Client: Which surface does my nanobody cover on its target, the acyl carrier protein of Streptococcus?

The target sequence is MTRQAIFEKVVAIAAEYLEEGVVLTEESSVQDGFADSVQLMEFIISLEDAFGIEISDDAVDQFSNLGSVVDYIEANIS

The starting nanobody is QVQLVETGGGLVQPGGSLRLSCTASGFTRRIKLGTWYRQAPGKQRELVAVILSIYGGTNYTDSVRGRFTISRDNTKNMVYLQMNSLKPEDTAVYYCNVNSEDSWGQGTQVTVSS

This is the structural model for those sequences.
Amino acid sequence: MTRQAIFEKVVAIAAEYLEEGVVLTEESSVQDGFADSVQLMEFIISLEDAFGIEISDDAVDQFSNLGSVVDYIEANIS
Amino acid sequence: QVQLVETGGGLVQPGGSLRLSCTASGFTRRIKLGTWYRQAPGKQRELVAVILSIYGGTNYTDSVRGRFTISRDNTKNMVYLQMNSLKPEDTAVYYCNVNSEDSWGQGTQVTVSS
């Protein structure tokens, strides 16, 4: 799966939790982009399901922006 | 398929304590989000407590804050609810959920009466 394809899938999942019309880029904040920590964790769980990976608690704590999420998925997929 | 089993309910006097347990069978990932809900007769199911795997994240509905404690076992995919200083208004069927799964268990009955 290409990095761009991973990013597009991540954006589609993130959009389920966000208001219509929000534009997402690799620079979009993870820690501040969701309404609360429950919603953030639901996003992470959705990523695990969609990519068939496990995202450790340490990794979640380190995510700054969607680019960092995509980097993690790329490194752990397959 | 995830199957949730709640245990630990019972009949207890006001001021008493119970510890509820939630077992998630068929669940192979770590619990990142644990929740307890309750449903009293004639009422809608209400959120009681939430626990997150990170961020120091517990939260409670106001009516139980300071009396109930949600916890999880990092090694066993289990979630717990310690209920202290129980009141008659805590009488309900208690349900757990993990990682916002779409399945529900049968619940466990908690009855607080003198």

Consultant: It covers a mostly helical patch, where hydrophobic residues such as Val38, Met41 and Ile45 lie among the acidic Glu42, Glu48, Asp49 and Asp57. Every structure and outcome here is computed, and none is measured. Numbering runs sequentially along each chain, without an antibody scheme. Each mutant is compared with the reference, the best design so far.

Client: In the binder's CDR1, Lys32 lies against target Met41, Ile44 and Ile45, forms a salt bridge with Glu48 and hydrogen-bonds to the Ile55 backbone. In CDR2, Ile54 touches target Met41, Asp57 and Val60. What does Lys32→Leu + Ile54→Arg do?

Consultant: The modelled interface deteriorates sharply, and no reliable pose emerges. Leucine cannot make lysine's polar bonds, and arginine brings charge to a partly hydrophobic site, so either could be responsible.

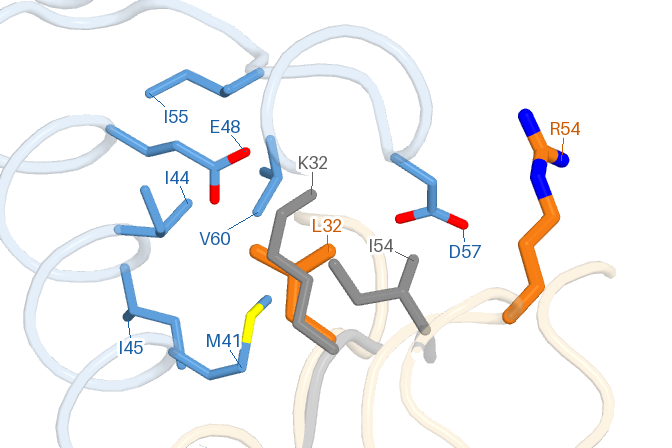
Lys32→Leu + Ile54→Arg near target Met41, Glu48 and Asp57, with old side chains gray, new ones orange and target residues blue. These views use one predicted model apiece and draw its polar contacts as dashes; the discussion ignores those that don't recur across predictions.

Client: And Ile54→Leu alone, at that same site?

Consultant: It is predicted to be harmless, with no clear gain, so the reference stays. Leu54 keeps target Asp57 and Val60 but trades Met41 for Asp61, while binder Leu33 reaches Glu42. The two similarly hydrophobic isomers seem interchangeable here.

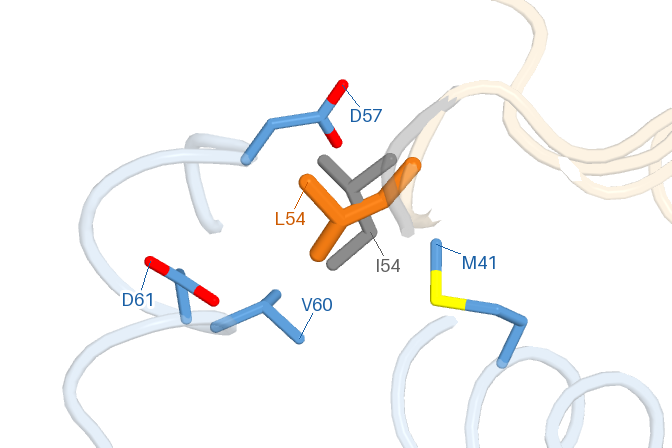
Ile54→Leu with target Met41, Asp57, Val60 and Asp61.

Client: How about Lys32→Arg, at the salt bridge to target Glu48?

Consultant: That mutant is a poorer predicted binder, with no dependable placement. Charge alone is apparently insufficient: lysine's slim chain and compact tip may fit where a broad guanidinium group cannot.

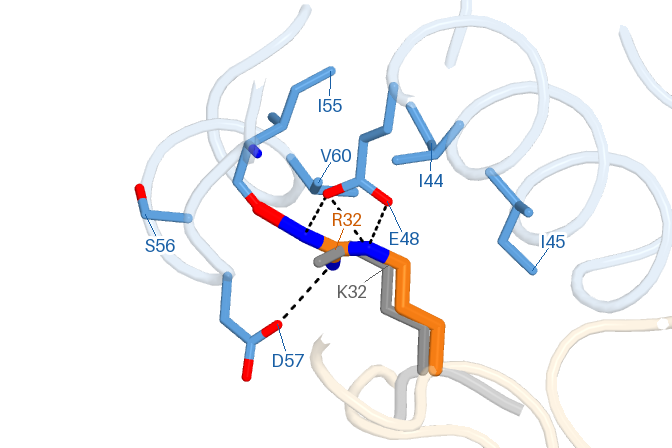
Lys32→Arg with target Ile44, Ile45, Glu48 and Ile55.

Client: Ser100, in CDR3, hydrogen-bonds to target Glu42. What happens with Ser100→Asn?

Consultant: The modelled interface improves, and this becomes the reference. Asn100 bonds to the same glutamate, so the contacts leave the gain unexplained, though the longer amide may reach it more comfortably.

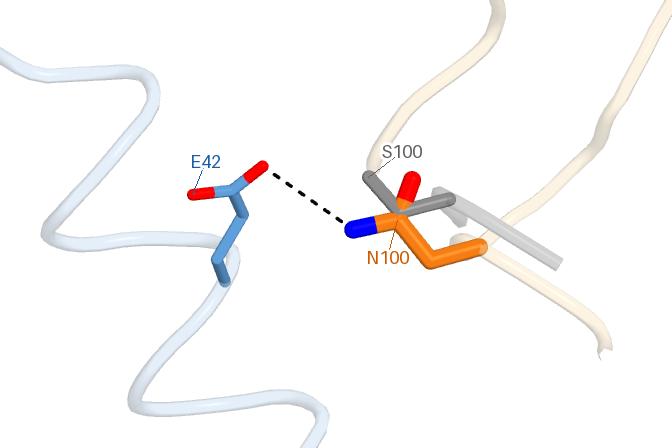
Ser100→Asn with target Glu42.

Client: Leu52, in CDR2, rests on target Ser37, Val38 and Met41. What about Leu52→Tyr?

Consultant: It is predicted to be very harmful. Tyr52 keeps those partners and binder Val50 reaches Val38, but binder Tyr55 leaves target Gln31 and Leu40 to bond with Asp61. The larger ring probably displaces its loop neighbor.

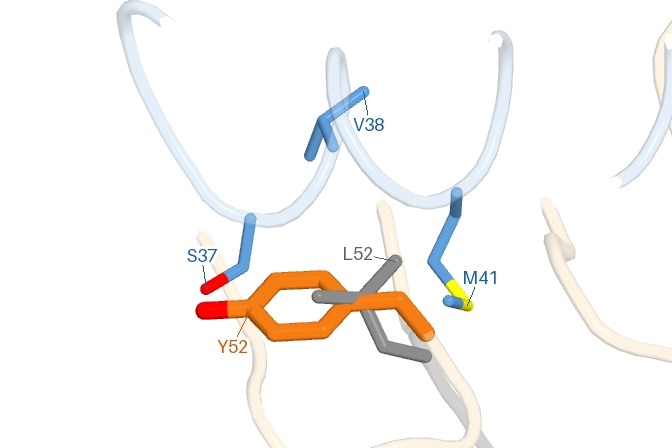
Leu52→Tyr with target Ser37, Val38 and Met41.

Client: Next door, Ser53 hydrogen-bonds to target Asp57. How does Ser53→Ala fare?

Consultant: It gives a much poorer predicted binder, without a credible pose. Alanine lacks only the hydroxyl, which suggests that the bond to Asp57 helps anchor CDR2.

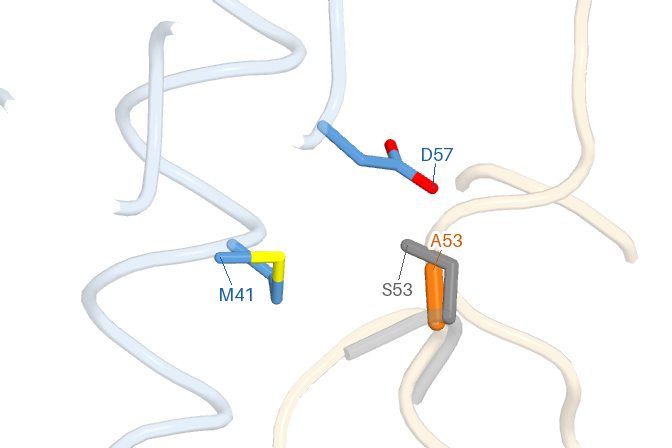
Ser53→Ala with target Met41 and Asp57.

Client: What of Ser53→Thr + Asn100→Gly, changing the residues bonded to target Asp57 and Glu42?

Consultant: The modelled interface deteriorates greatly. Thr53 keeps its bond, but Gly100 makes no lasting contact. Among other shifts, binder Lys32 pairs with target Asp57 and leaves Ile44, and binder Ile54 leaves Val60. The lost Glu42 bond or threonine's extra methyl could be to blame.

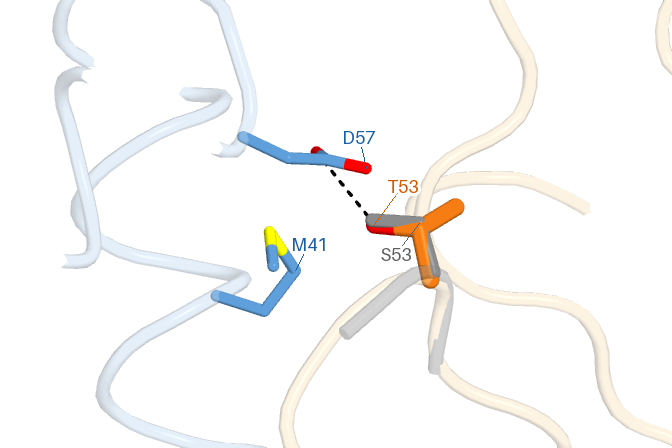
Ser53→Thr with target Met41 and Asp57.

Client: Arg30, in CDR1, grazes target Glu54 and Asp57, Leu52 covers Ser37, Val38 and Met41, and Asn100 bonds to Glu42. What about Arg30→Thr + Leu52→Phe + Asn100→Met?

Consultant: Together they are predicted to be very harmful. Thr30 only brushes Glu54, and Met100 lies against Glu42 and Ile45 without the hydrogen bond. Phe52 keeps its partners, but binder Tyr55 again swings from Gln31 and Leu40 to Asp61. That echo of Tyr52 suggests crowding, although no replacement is isolated.

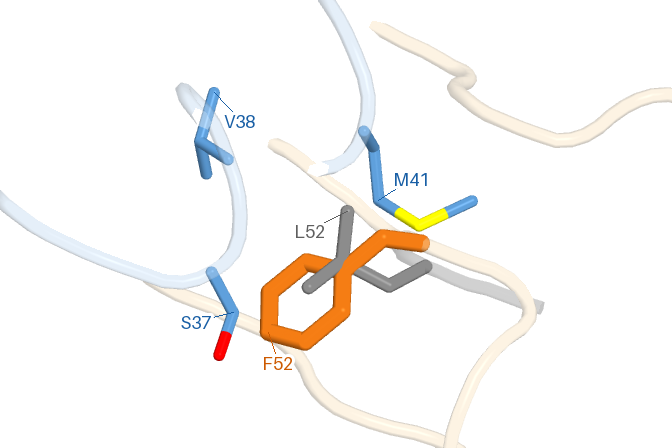
Leu52→Phe with target Ser37, Val38 and Met41.

Client: Lys32 pairs with target Glu48, while CDR3's Glu101 has no stable partner. What does Lys32→Tyr + Glu101→Arg give?

Consultant: A far poorer predicted binder, with no trustworthy pose. Tyrosine removes the salt bridge and adds bulk where even arginine fares poorly, making it the likelier cause. Arg101 cannot be judged separately here.

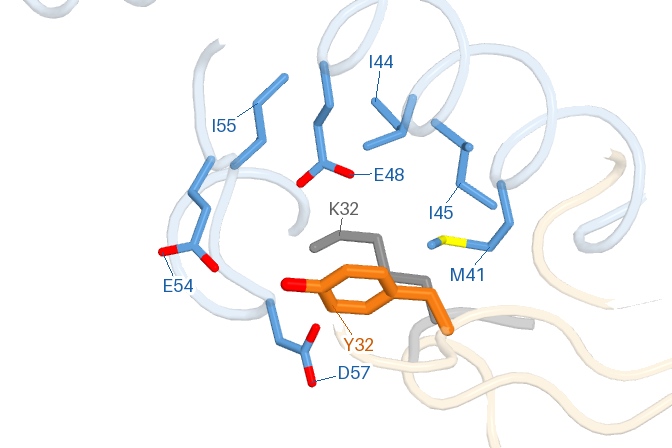
Lys32→Tyr with target Met41, Ile44, Ile45 and Glu48.

Client: Leu33 skims target Val38, Glu42 and Ile45, Tyr55 bonds to Gln31 and leans on Leu40, and Asn100 bonds to Glu42. And Leu33→Gly + Tyr55→His + Asn100→Ser?

Consultant: The modelled interface deteriorates badly, leaving the pose uncertain. Serine undoes the earlier gain, glycine may loosen CDR1, and histidine offers less hydrophobic surface. Their shares cannot be separated.

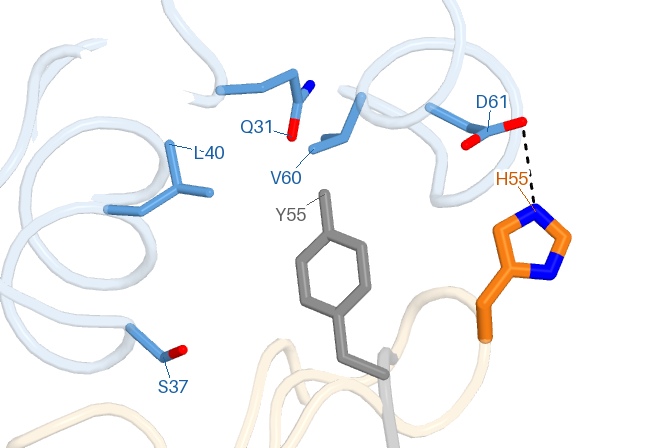
Tyr55→His with target Gln31, Ser37 and Leu40.

Client: What about Leu52→Tyr + Ile54→Leu, whose current residues flank target Met41?

Consultant: The pair is predicted to be harmful. Tyr52 retains its partners, while Leu54 holds Met41 and Val60 but loses Asp57. Binder Val50 again reaches Val38, and binder Tyr55 again leaves Gln31 and Leu40 for Asp61. The drop is smaller than with Tyr52 alone, so leucine may partly accommodate the ring.

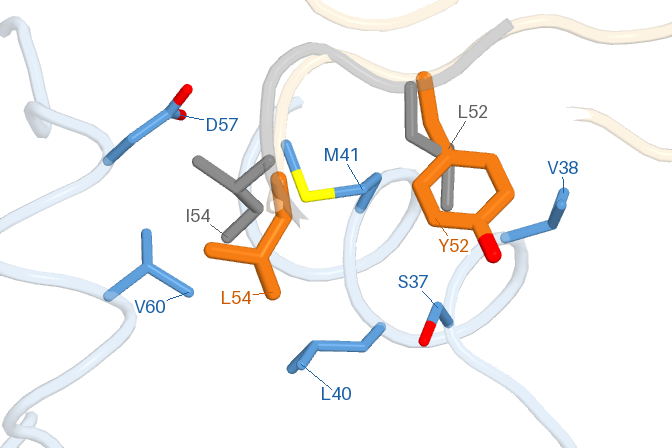
Leu52→Tyr + Ile54→Leu with target Val38, Met41 and Val60.

Client: Lys32 and Ser53 engage target Glu48 and Asp57, and CDR3's Asn99 touches Ile45. How does Lys32→Arg + Ser53→Tyr + Asn99→Gln do?

Consultant: It is a much poorer predicted binder and finds no convincing placement. Arg32 is already unfavorable alone, and tyrosine probably cannot put its hydroxyl where serine does. Little can be inferred about Gln99.

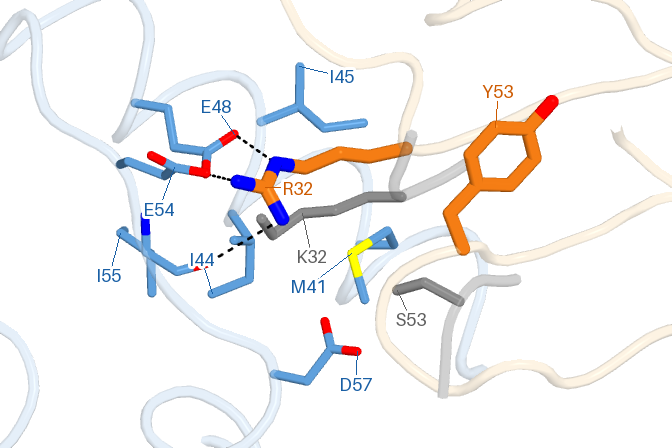
Lys32→Arg + Ser53→Tyr with target Met41, Glu48 and Asp57.

Client: What does Tyr55→Phe do, given tyrosine's bond to target Gln31 and contact with Leu40?

Consultant: The modelled interface is essentially unchanged in quality, and the reference stays. Phe55 loses the bond but lies against Ser37, Leu40, Met41 and Val60. Broader hydrophobic contact seems to offset the missing hydroxyl.

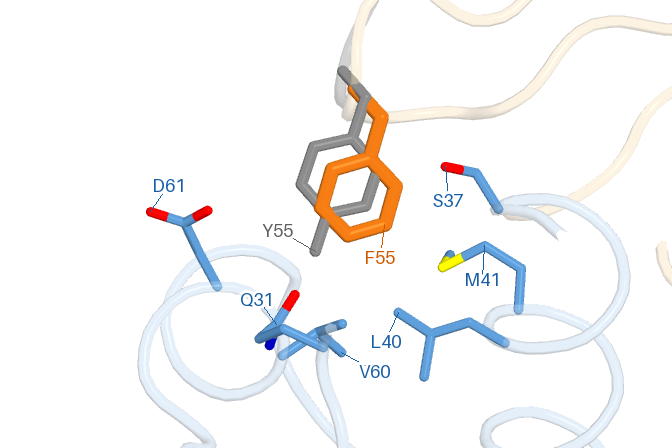
Tyr55→Phe with target Gln31, Ser37, Leu40, Met41 and Val60.

Client: Leu33 lightly touches target Val38, Glu42 and Ile45, Ile54 meets Met41, Asp57 and Val60, and Tyr55 meets Gln31 and Leu40. What about Leu33→Ile + Ile54→Leu + Tyr55→Phe?

Consultant: The combination is predicted to be helpful, and all three enter the reference. Ile33 settles against Met41, Glu42 and Ile45, Leu54 keeps isoleucine's partners, and Phe55 covers Ser37, Leu40 and Met41. Binder Lys32 gains a salt bridge to Asp57 but packs less against Glu48. Since Leu54 and Phe55 are each neutral alone, the gain may come from Ile33 or from a joint fit around Met41.

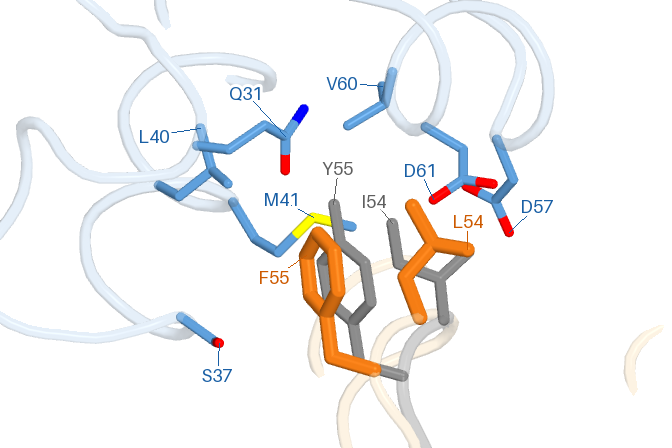
Ile54→Leu + Tyr55→Phe with target Leu40, Met41 and Val60.

Client: Ile33 now sits on target Met41, Glu42 and Ile45, and Glu101 still lacks a partner. What comes of Ile33→Leu + Glu101→Arg?

Consultant: A better predicted binder, which becomes the reference. Leu33 keeps only Ile45, but Arg101 forms a salt bridge with target Asp49. Binder Arg29 and Arg30 engage target Glu54, and Lys32 gives up Asp57 to lie against Glu48 again. Reversing a charge beside an acidic surface plausibly helps, though both replacements arrive together.

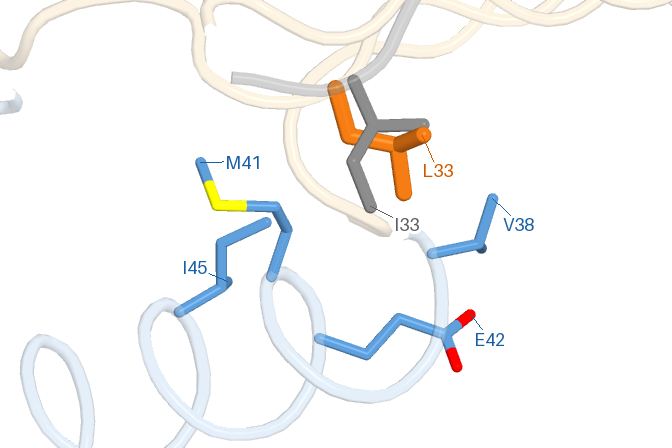
Ile33→Leu with target Val38, Met41, Glu42 and Ile45.

Client: Arg30 has a backbone hydrogen bond with target Glu54, Phe55 covers Ser37, Leu40 and Met41, and Asn100 bonds to Glu42. And Arg30→Gly + Phe55→Leu + Asn100→Ser?

Consultant: The modelled interface deteriorates steeply. Ser100 still bonds to Glu42, but Gly30 and Leu55 lose steady contact, and binder Leu33 slides from Ile45 to Val38 and Glu42. Leucine may lack the ring's reach, but any of the replacements could contribute.

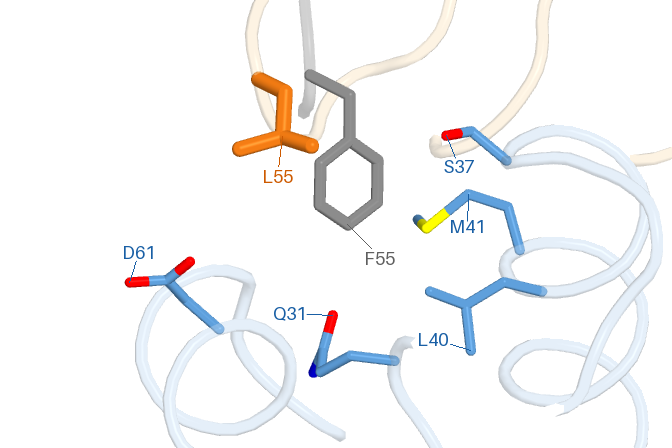
Phe55→Leu with target Ser37, Leu40 and Met41.

Client: Leu33 touches target Ile45, Ser53 bonds to Asp57, and Leu54 meets Met41, Asp57 and Val60. How about Leu33→Val + Ser53→Gly + Leu54→Thr?

Consultant: This is predicted to be very harmful, and the pose is unresolved. Glycine, like alanine, lacks the hydroxyl for Asp57, which might suffice to explain it. The other replacements also shrink the hydrophobic surface.

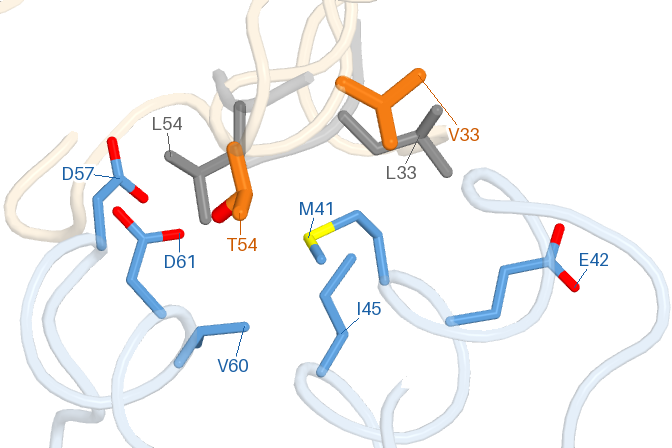
Leu33→Val + Leu54→Thr with target Met41, Ile45 and Val60.

Client: What does Arg30→Asn + Leu33→Gly do to CDR1, where these residues contact target Glu54 and Ile45?

Consultant: The mutant is a far poorer predicted binder, with no reliable pose. It sheds a positive charge near acidic residues and a hydrophobic side chain, and either loss could unsettle the loop.

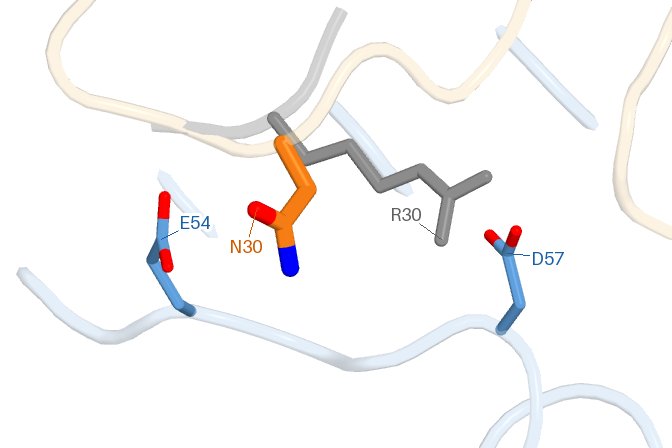
Arg30→Asn with target Glu54 and Asp57.

Client: And Arg101→His, at the salt bridge to target Asp49?

Consultant: The modelled interface deteriorates. His101 has no stable partner, and binder Arg29 loses target Glu54. Histidine is shorter and mostly uncharged, so this single replacement supports a role for arginine's reach and charge.

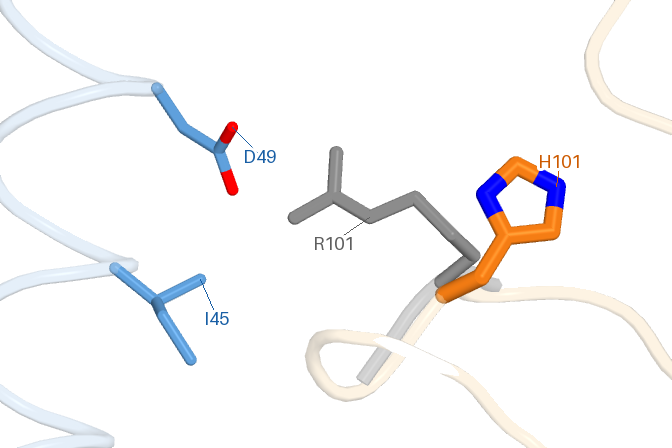
Arg101→His with target Ile45 and Asp49.

Client: Which design comes out best overall?

Consultant: The one carrying Ile54→Leu + Tyr55→Phe + Ser100→Asn + Glu101→Arg, with position 33 back at leucine. It is a far better predicted binder than the start, and its interface is modelled with confidence.

Its sequence is QVQLVETGGGLVQPGGSLRLSCTASGFTRRIKLGTWYRQAPGKQRELVAVILSLFGGTNYTDSVRGRFTISRDNTKNMVYLQMNSLKPEDTAVYYCNVNNRDSWGQGTQVTVSS

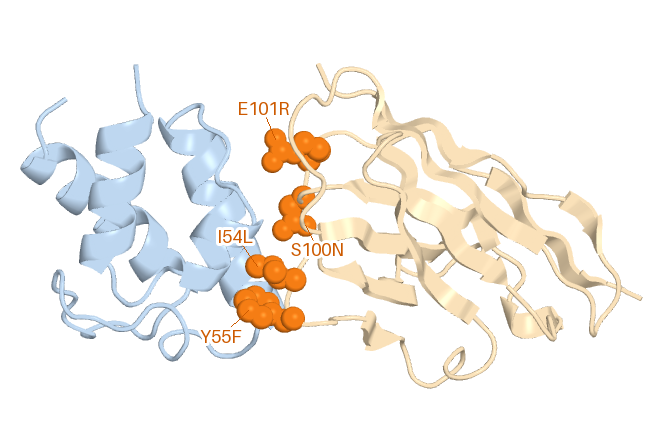
The final complex, with the target pale blue, the binder pale orange and side chains that differ from the start as orange spheres.

Client: So what does this target want from a binder?

Consultant: The predictions favor hydrophobic cover around target Met41, bordered by positive charges and hydrogen-bond donors facing the acidic residues. On the binder, that means leucine at 52, leucine or isoleucine at 33 and 54, and phenylalanine or tyrosine at 55. Lys32 combines both roles, lying along the hydrophobic patch and pairing with target Glu48. Ser53 supplies a small hydroxyl for Asp57, Asn100 an amide for Glu42, and Arg101 a long cation for Asp49. Binder Arg29 also pairs with Glu48 and Asp49, though it is never varied.

The predictions argue against replacing Lys32, even with arginine, removing the hydroxyl at 53, putting a ring at 52 or swapping Arg101 for histidine. Small residues at 30 and 33 also look unfavorable, but that evidence comes only from combined replacements.